Designing a minibinder against Btr

The target is the HTH-type transcriptional activator Btr, or possibly one domain of it. The site lies toward its N-terminal end and consists of several strands, neighbouring loops and a short stretch of helix.

Target sequence: MKMPSYTFNSISKFHEHFGLPEPENPLFSINHNMNVNEDGNSGNIKKDEPISITNQFYAISLKNIISGELVYGRTKYDCSKGSLLFTAPGQTLTFQELVISSESYHITFHKDYLNGSSLFEKLKQYNFFNYHVNEALHLSPKEEELIKSIFQSIKMEYHNNQDEFSKDIILSHLETLLKYADRFYKRQFLNRKEINQALFTQFRTILEIYYRQNQLEEKGIPSVEWLASQLNISHRYMSDTIKAETGKTAIDQINLYLIEQAKNLLLTPNVSISETAYKLGFEYPQYFSRIFKKKVGLSPKQFIEKSQIN

Starting binder, 67 residues: DDDELDELYAYALRRFEEYVKKHGGSGPEAATIIRSDDIVIIIFRFRDKDGKTVYFIRFFSNRRRRR

The predicted pose of the binder on its target:
Amino acid sequence: MKMPSYTFNSISKFHEHFGLPEPENPLFSINHNMNVNEDGNSGNIKKDEPISITNQFYAISLKNIISGELVYGRTKYDCSKGSLLFTAPGQTLTFQELVISSESYHITFHKDYLNGSSLFEKLKQYNFFNYHVNEALHLSPKEEELIKSIFQSIKMEYHNNQDEFSKDIILSHLETLLKYADRFYKRQFLNRKEINQALFTQFRTILEIYYRQNQLEEKGIPSVEWLASQLNISHRYMSDTIKAETGKTAIDQINLYLIEQAKNLLLTPNVSISETAYKLGFEYPQYFSRIFKKKVGLSPKQFIEKSQIN
Amino acid sequence: DDDELDELYAYALRRFEEYVKKHGGSGPEAATIIRSDDIVIIIFRFRDKDGKTVYFIRFFSNRRRRR
């Protein structure tokens, strides 16, 4: 790939590169609108090609992208008016041309800004920092108004004269924002029943193809990460969607599929429990038997015996 | 050099004009050029069809030619 790639380890370098004002704190910044400094730097021949940016800090963006493509690897940005996007350190953004509203907010922070707070321990609970950009939170107008008010409270405190309360106040607002985002994501998942059903159907179809091509026996049981990659979504987003649609984890749904196939195979004349386990990708038949008994209530041997009596 | 920057500016302006022709709006009200060793960013501030302030942003890589 020939496109230029940039990695930013510090918020200050990120601000400098994009012509943003110098951050008032090296570990935390908030920006509203595109207030860039005009600056002429030396430059050479330019190419019309996308650029890639990888930040080694967290970001939260309320983006009103009106037009353009923002890509994470092969995945296009799922943006519309009123989208809230979360990114974790190490995630790469690729873009070339954007049209954005002046009502955009962008928070960046290093995890070290959270040191000593309850939020430091809780940050990992917010799966949406690891979603892909096409999995952004779409806010209703009322929800957007609420989120904007929280951004505005953070901005006000950030620009006030700092005192011993300032960091705690900012972190309290940040945690409130994260809690509302969690609530609104749950609403989004529940309100997308047809999309959730289609995703679960695709998940099941990929498992079925994998089984019919003998890949369970050859490569073993597929990981949640691999399955999500086949759908071009993050594994965290797939897991949350499957949980919302079915009430069960993605791992549980994989195991339920395997046990369904196991029941069919065990009813075949002259089949062995060990051969069934190996065909379904288990390395150890005794592990297969434990999972089968847990999900079915009978051991594989007991299941075969019951079917033969009746 | 300034000739190459003028070419990038003209291209970004054409992309901006294509956008406004398709979606409506007026401007640009302002243009900002951000240059670094690695990137040129051209930003047009304008008004959309509803009169709201909007930014059109075009990115170009700034690759060095070694001699």

Nothing here is measured in a lab: the structures are computed, and each outcome is a prediction made from the modelled interface. All mutations are in the binder, and each candidate is built on the running best, initially the starting design.

Q: The first candidate is Y19W/D38L. Binder Y19, in the helix, rests on target S67 and V99, while D38, in a loop, touches target Y6 and hydrogen-bonds to it through the backbone. Keep, cut, or indifferent?

A: Keep; predicted binding improves, and this becomes the running best. W19 retains both neighbours, reaches target I66 and hydrogen-bonds to S67. L38 preserves the backbone bond and adds target F8 and H17. Both probably bury more nonpolar surface, but having changed together, neither can claim the gain alone.

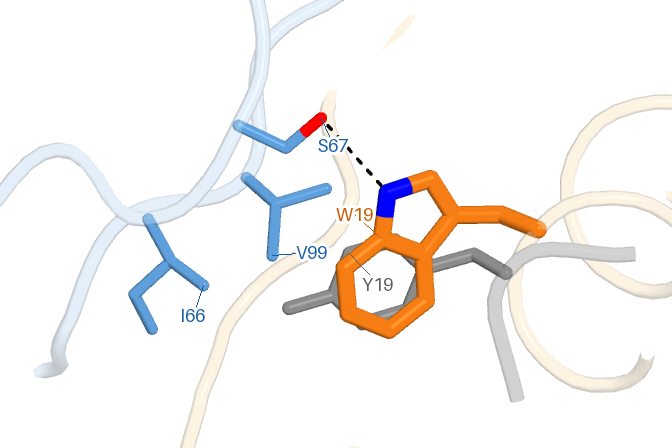
Y19W beside target I66, S67 and V99, with the old side chain gray, the new one orange and target residues blue. Dashes in these pictures mark polar contacts in a single prediction; only those that persist from model to model count as bonds in the text.

Q: Binder R63, in the tail, shares a backbone hydrogen bond with target N44 and sits near the like-charged K46. Would R63E be a step backward?

A: No, the prediction is more like standing still, so R63 stays. E63 keeps the backbone bond and removes the repulsion, but forms no salt bridge. Charge seems to matter little here.

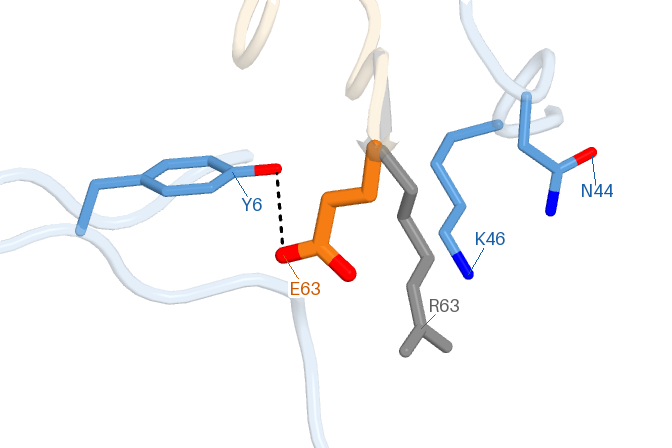
R63E with target Y6, N44 and K46.

Q: On the binder's third strand, F56 lies against target E97 and V99. F59 nestles among target F18, I51, F95, Q96 and L98, pairing its backbone with Q96. What is the verdict on F56W/F59N: tighter, looser, or the same?

A: Far looser in the model, and the candidate is dropped. No reliable pose emerges. Putting a small polar amide into a hydrophobic cluster is a plausible cause, although the bulkier W56 could also be responsible.

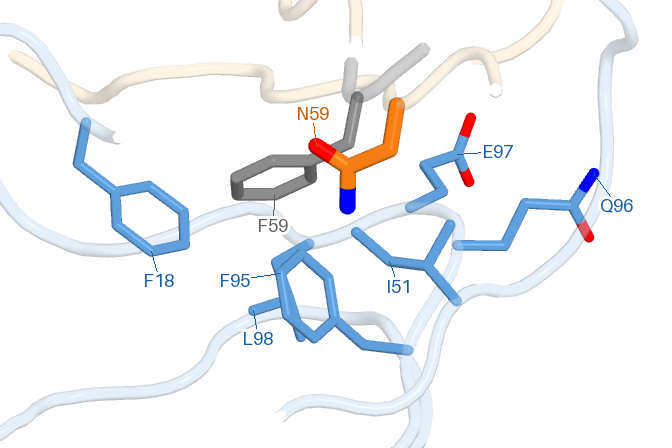
F59N with target F18, I51, F95, Q96, E97 and L98.

Q: Binder R35, on the first strand, touches target G40 and N41 and hydrogen-bonds to the backbones of D39 and N41. Following R35L, how does the binder compare with the running best?

A: It is predicted to bind far worse, so R35 stays. The model cannot place this candidate with confidence. Leucine has no side-chain hydrogen-bond donors, which may make it a poor partner for this polar target loop.

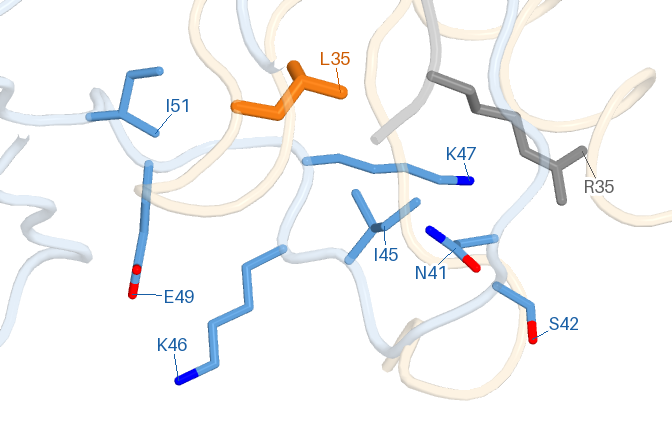
R35L, laid onto the earlier design's pose, with target N41, S42, I45, K46, K47, E49 and I51.

Q: Binder I39, on the second strand, fits against target Y6, F18 and I51. What is your call on I39Y: keep, cut, or indifferent?

A: Cut; computed binding worsens. Y39 touches target H17 and hydrogen-bonds to its backbone, but gives up all three original partners, and nearby binder residues lose contacts too. The ring is probably too large for the space isoleucine fills.

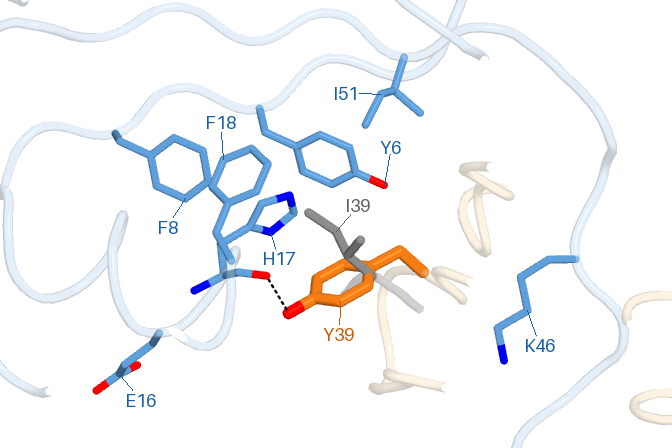
I39Y with target Y6, F8, E16, H17, F18, K46 and I51.

Q: R67, the binder's last residue, has no lasting contact with the target. Would R67Q set the design back?

A: No, predicted binding is about level, and the running best is unchanged. Q67 also stays clear of the target, which likely explains the indifference.

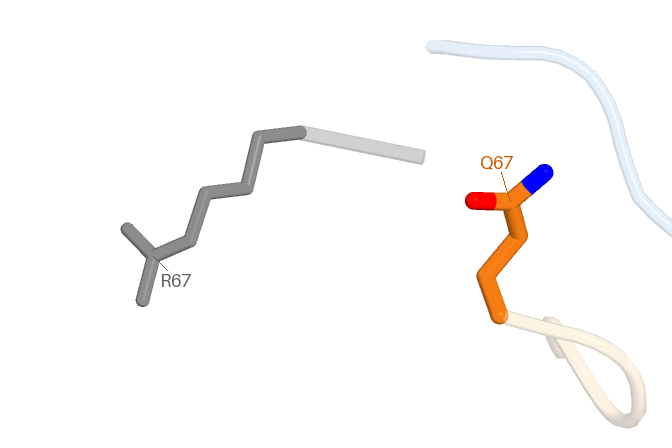
R67Q, with the old binder laid onto the new pose and no target residue close enough to draw.

Q: Binder S36, in the loop after the first strand, sits against target H17. Is S36D tighter, looser, or the same?

A: Looser, by prediction, so it is set aside. With no trustworthy pose, the reason is uncertain, but this turn may not accommodate a larger, charged side chain.

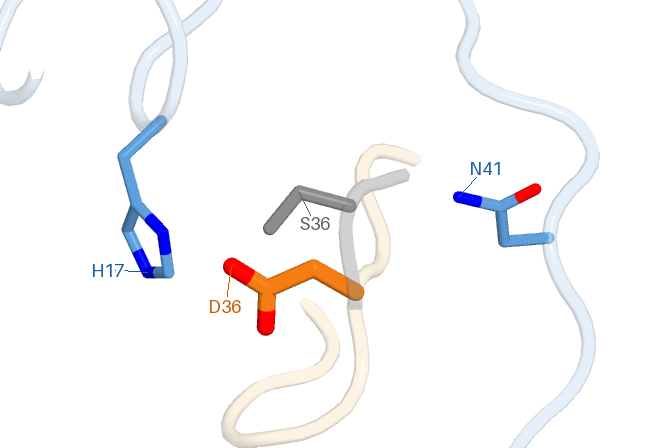
S36D with target H17 and N41.

Q: Binder F60, on the third strand, leans on target I45 and K47. How does F60L compare with the running best?

A: It is expected to bind worse, and F60 remains. L60 only grazes target K47, D48 and I51, and loses I45. Leucine seems to lack the reach and broad face of an aromatic ring.

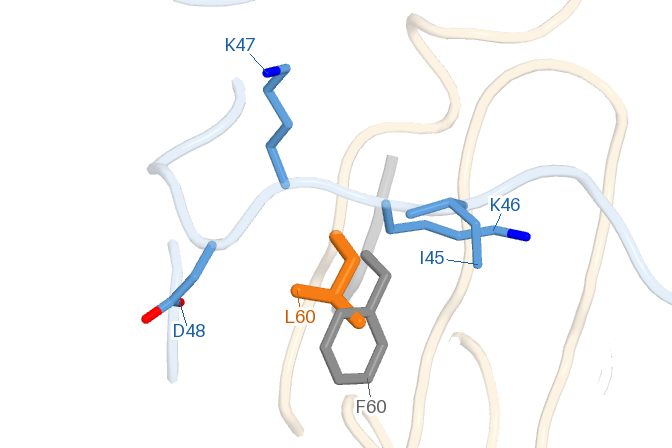
F60L with target I45, K46, K47 and D48.

Q: Binder I41, on the second strand, contacts target F18. For I41L, keep, cut, or indifferent?

A: Indifferent; modelled binding is flat, and I41 stays. Leucine still meets target F18, suggesting that either aliphatic shape will serve.

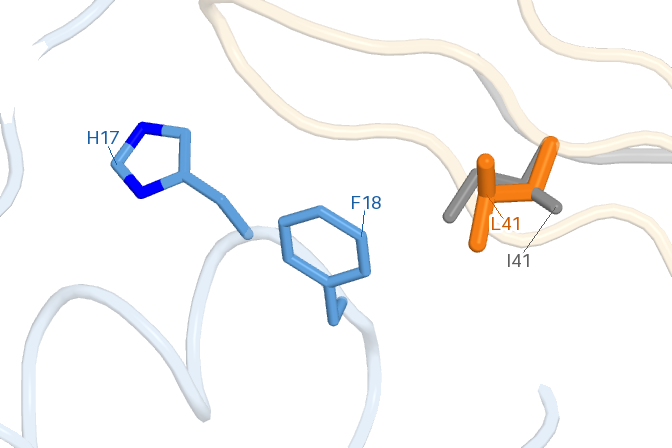
I41L with target H17 and F18.

Q: Binder E4, near the N-terminus, touches target I45 and hydrogen-bonds to its backbone. Would E4F be a step backward?

A: No, it roughly holds its ground in the prediction, and is not carried forward. F4 finds no stable partner, so the glutamate's contacts apparently contribute little in this design.

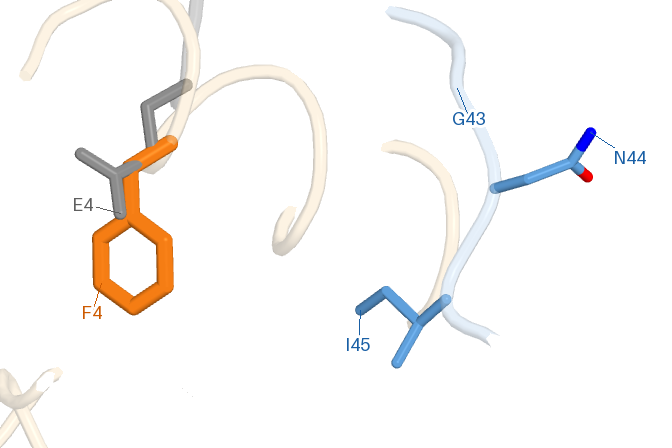
E4F with target G43, N44 and I45.

Q: The next candidate, S36M, returns to the binder serine beside target H17. Tighter, looser, or the same?

A: Looser, the model predicts, and serine stays. M36 still touches H17, but binder I34 loses target F18 and G19, and binder L38 loses target F8. Since aspartate also fares worse, this position probably needs a small residue to let its neighbours settle.

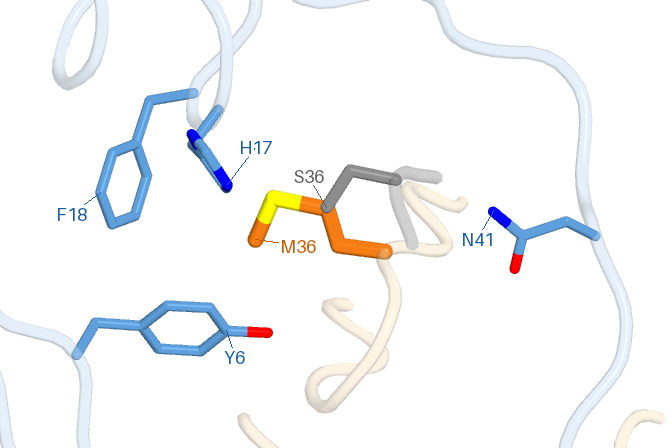
S36M with target Y6, H17, F18 and N41.

Q: Binder L8, in the helix, rests against target I45 and K47. Following L8A, how does the binder compare with the running best?

A: It is predicted to bind better and becomes the running best. A8 keeps only I45, but binder L5 now reaches I45 as well, and binder S61 gains a backbone hydrogen bond with target K46. Less bulk may let this target loop settle more comfortably.

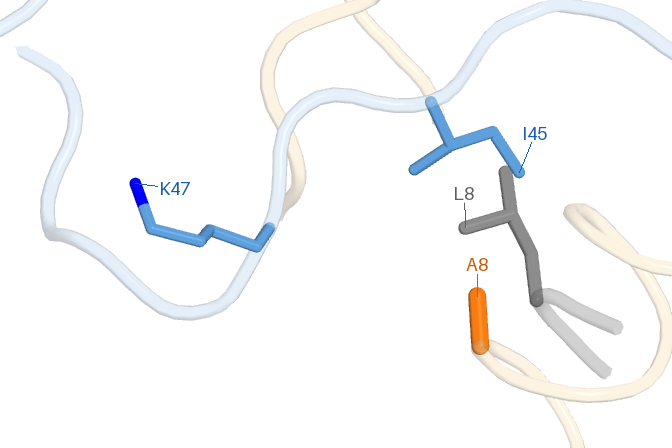
L8A with target I45 and K47.

Q: Binder F60 still touches target I45 and K47. Give a call on F60Y: keep, cut, or indifferent?

A: Indifferent; predicted binding holds level, so F60 stays. Y60 loses K47 but retains I45. Taken with the leucine result, this suggests that the ring matters and a hydroxyl adds nothing.

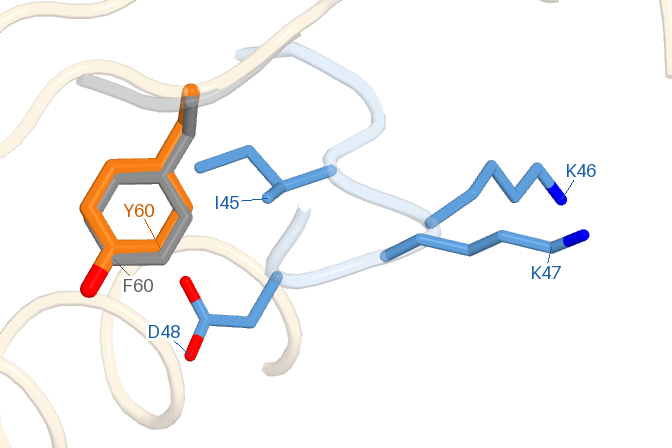
F60Y with target I45, K46, K47 and D48.

Q: Binder L38 contacts target Y6, F8 and H17, with a backbone hydrogen bond to Y6. Would L38A be a step backward?

A: Yes, computed binding worsens, and L38 is retained. Alanine keeps its hold on Y6, including the backbone bond, but cannot reach F8 or H17. Covering those rings appears to be a real contribution of the leucine.

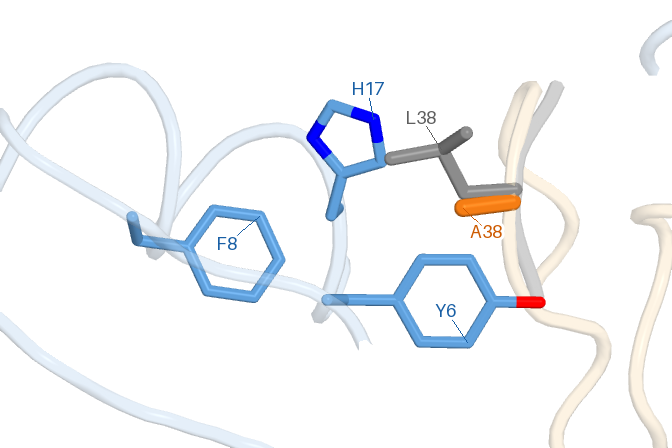
L38A with target Y6, F8 and H17.

Q: Binder V40, on the second strand, lies against target I45. What is the verdict on V40E: tighter, looser, or the same?

A: Far tighter in the prediction, making this the running best. E40 hydrogen-bonds to target S42 and the backbone of G43. The binder's N-terminus also engages anew, with E4 bonding to target N44 and D6 pairing its backbone with I45. The carboxylate probably anchors this polar loop in a shape that offers more hydrogen bonds.

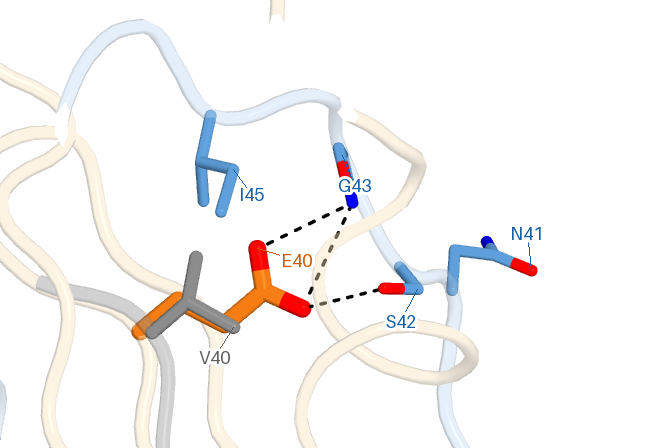
V40E with target N41, S42, G43 and I45.

Q: Binder S61, at the end of the third strand, touches target P4 and hydrogen-bonds to Y6. How does S61P compare with the running best?

A: It is expected to bind comparably, and S61 stays. Proline loses the hydrogen bond but touches both P4 and target I51, possibly an even trade.

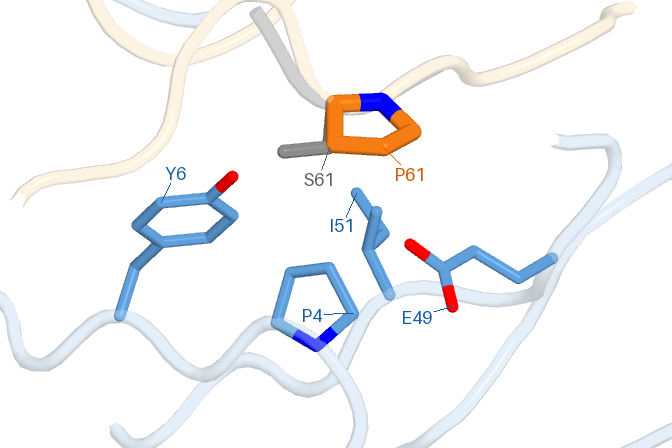
S61P with target P4, Y6, E49 and I51.

Q: Binder I34, on the first strand, sits against target F18 and G19. For I34V, keep, cut, or indifferent?

A: Cut; predicted binding worsens sharply. V34 keeps both partners and adds target V36, so local contacts do not explain the drop. Farther away, binder E4 and D6 lose their bonds to target N44 and I45, hinting that one missing carbon shifts the wider fit.

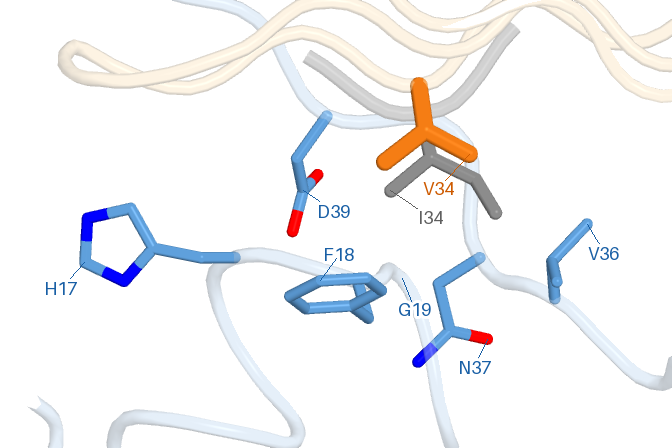
I34V with target H17, F18, G19, V36, N37 and D39.

The best design overall carries L8A/Y19W/D38L/V40E. Its modelled interface is confident, and it is predicted to bind far better than the start.

Final sequence: DDDELDEAYAYALRRFEEWVKKHGGSGPEAATIIRSDLIEIIIFRFRDKDGKTVYFIRFFSNRRRRR

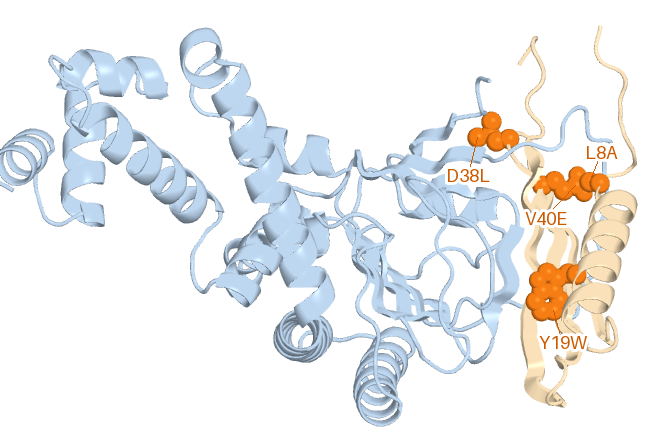
The whole final complex, with the target pale blue, the binder pale orange and side chains that differ from the start as orange spheres.

The predictions favor a binder whose third strand pairs with target Q96, L98 and I100, with F59 set among target I51, F95 and L98, and R58 forming salt bridges to target D48 and E97. Around target Y6, F8, H17 and F18, they favor medium aliphatic side chains: isoleucine at binder positions 34 and 39, leucine at 38, and either at 41. Binder position 60 suits an aromatic ring against target I45, and W19 fits beside target I66 and V99, though it is never tested alone.

Along the target loop from N41 to K47, the predictions favor polar partners and space: glutamate at binder position 40, arginine at 35 and alanine at 8. They argue against enlarging S36, shortening I34 or L38, placing tyrosine at 39 or leucine at 35 or 60, and making F56W/F59N. The mutations tried at binder positions 4, 61, 63 and 67 make little predicted difference.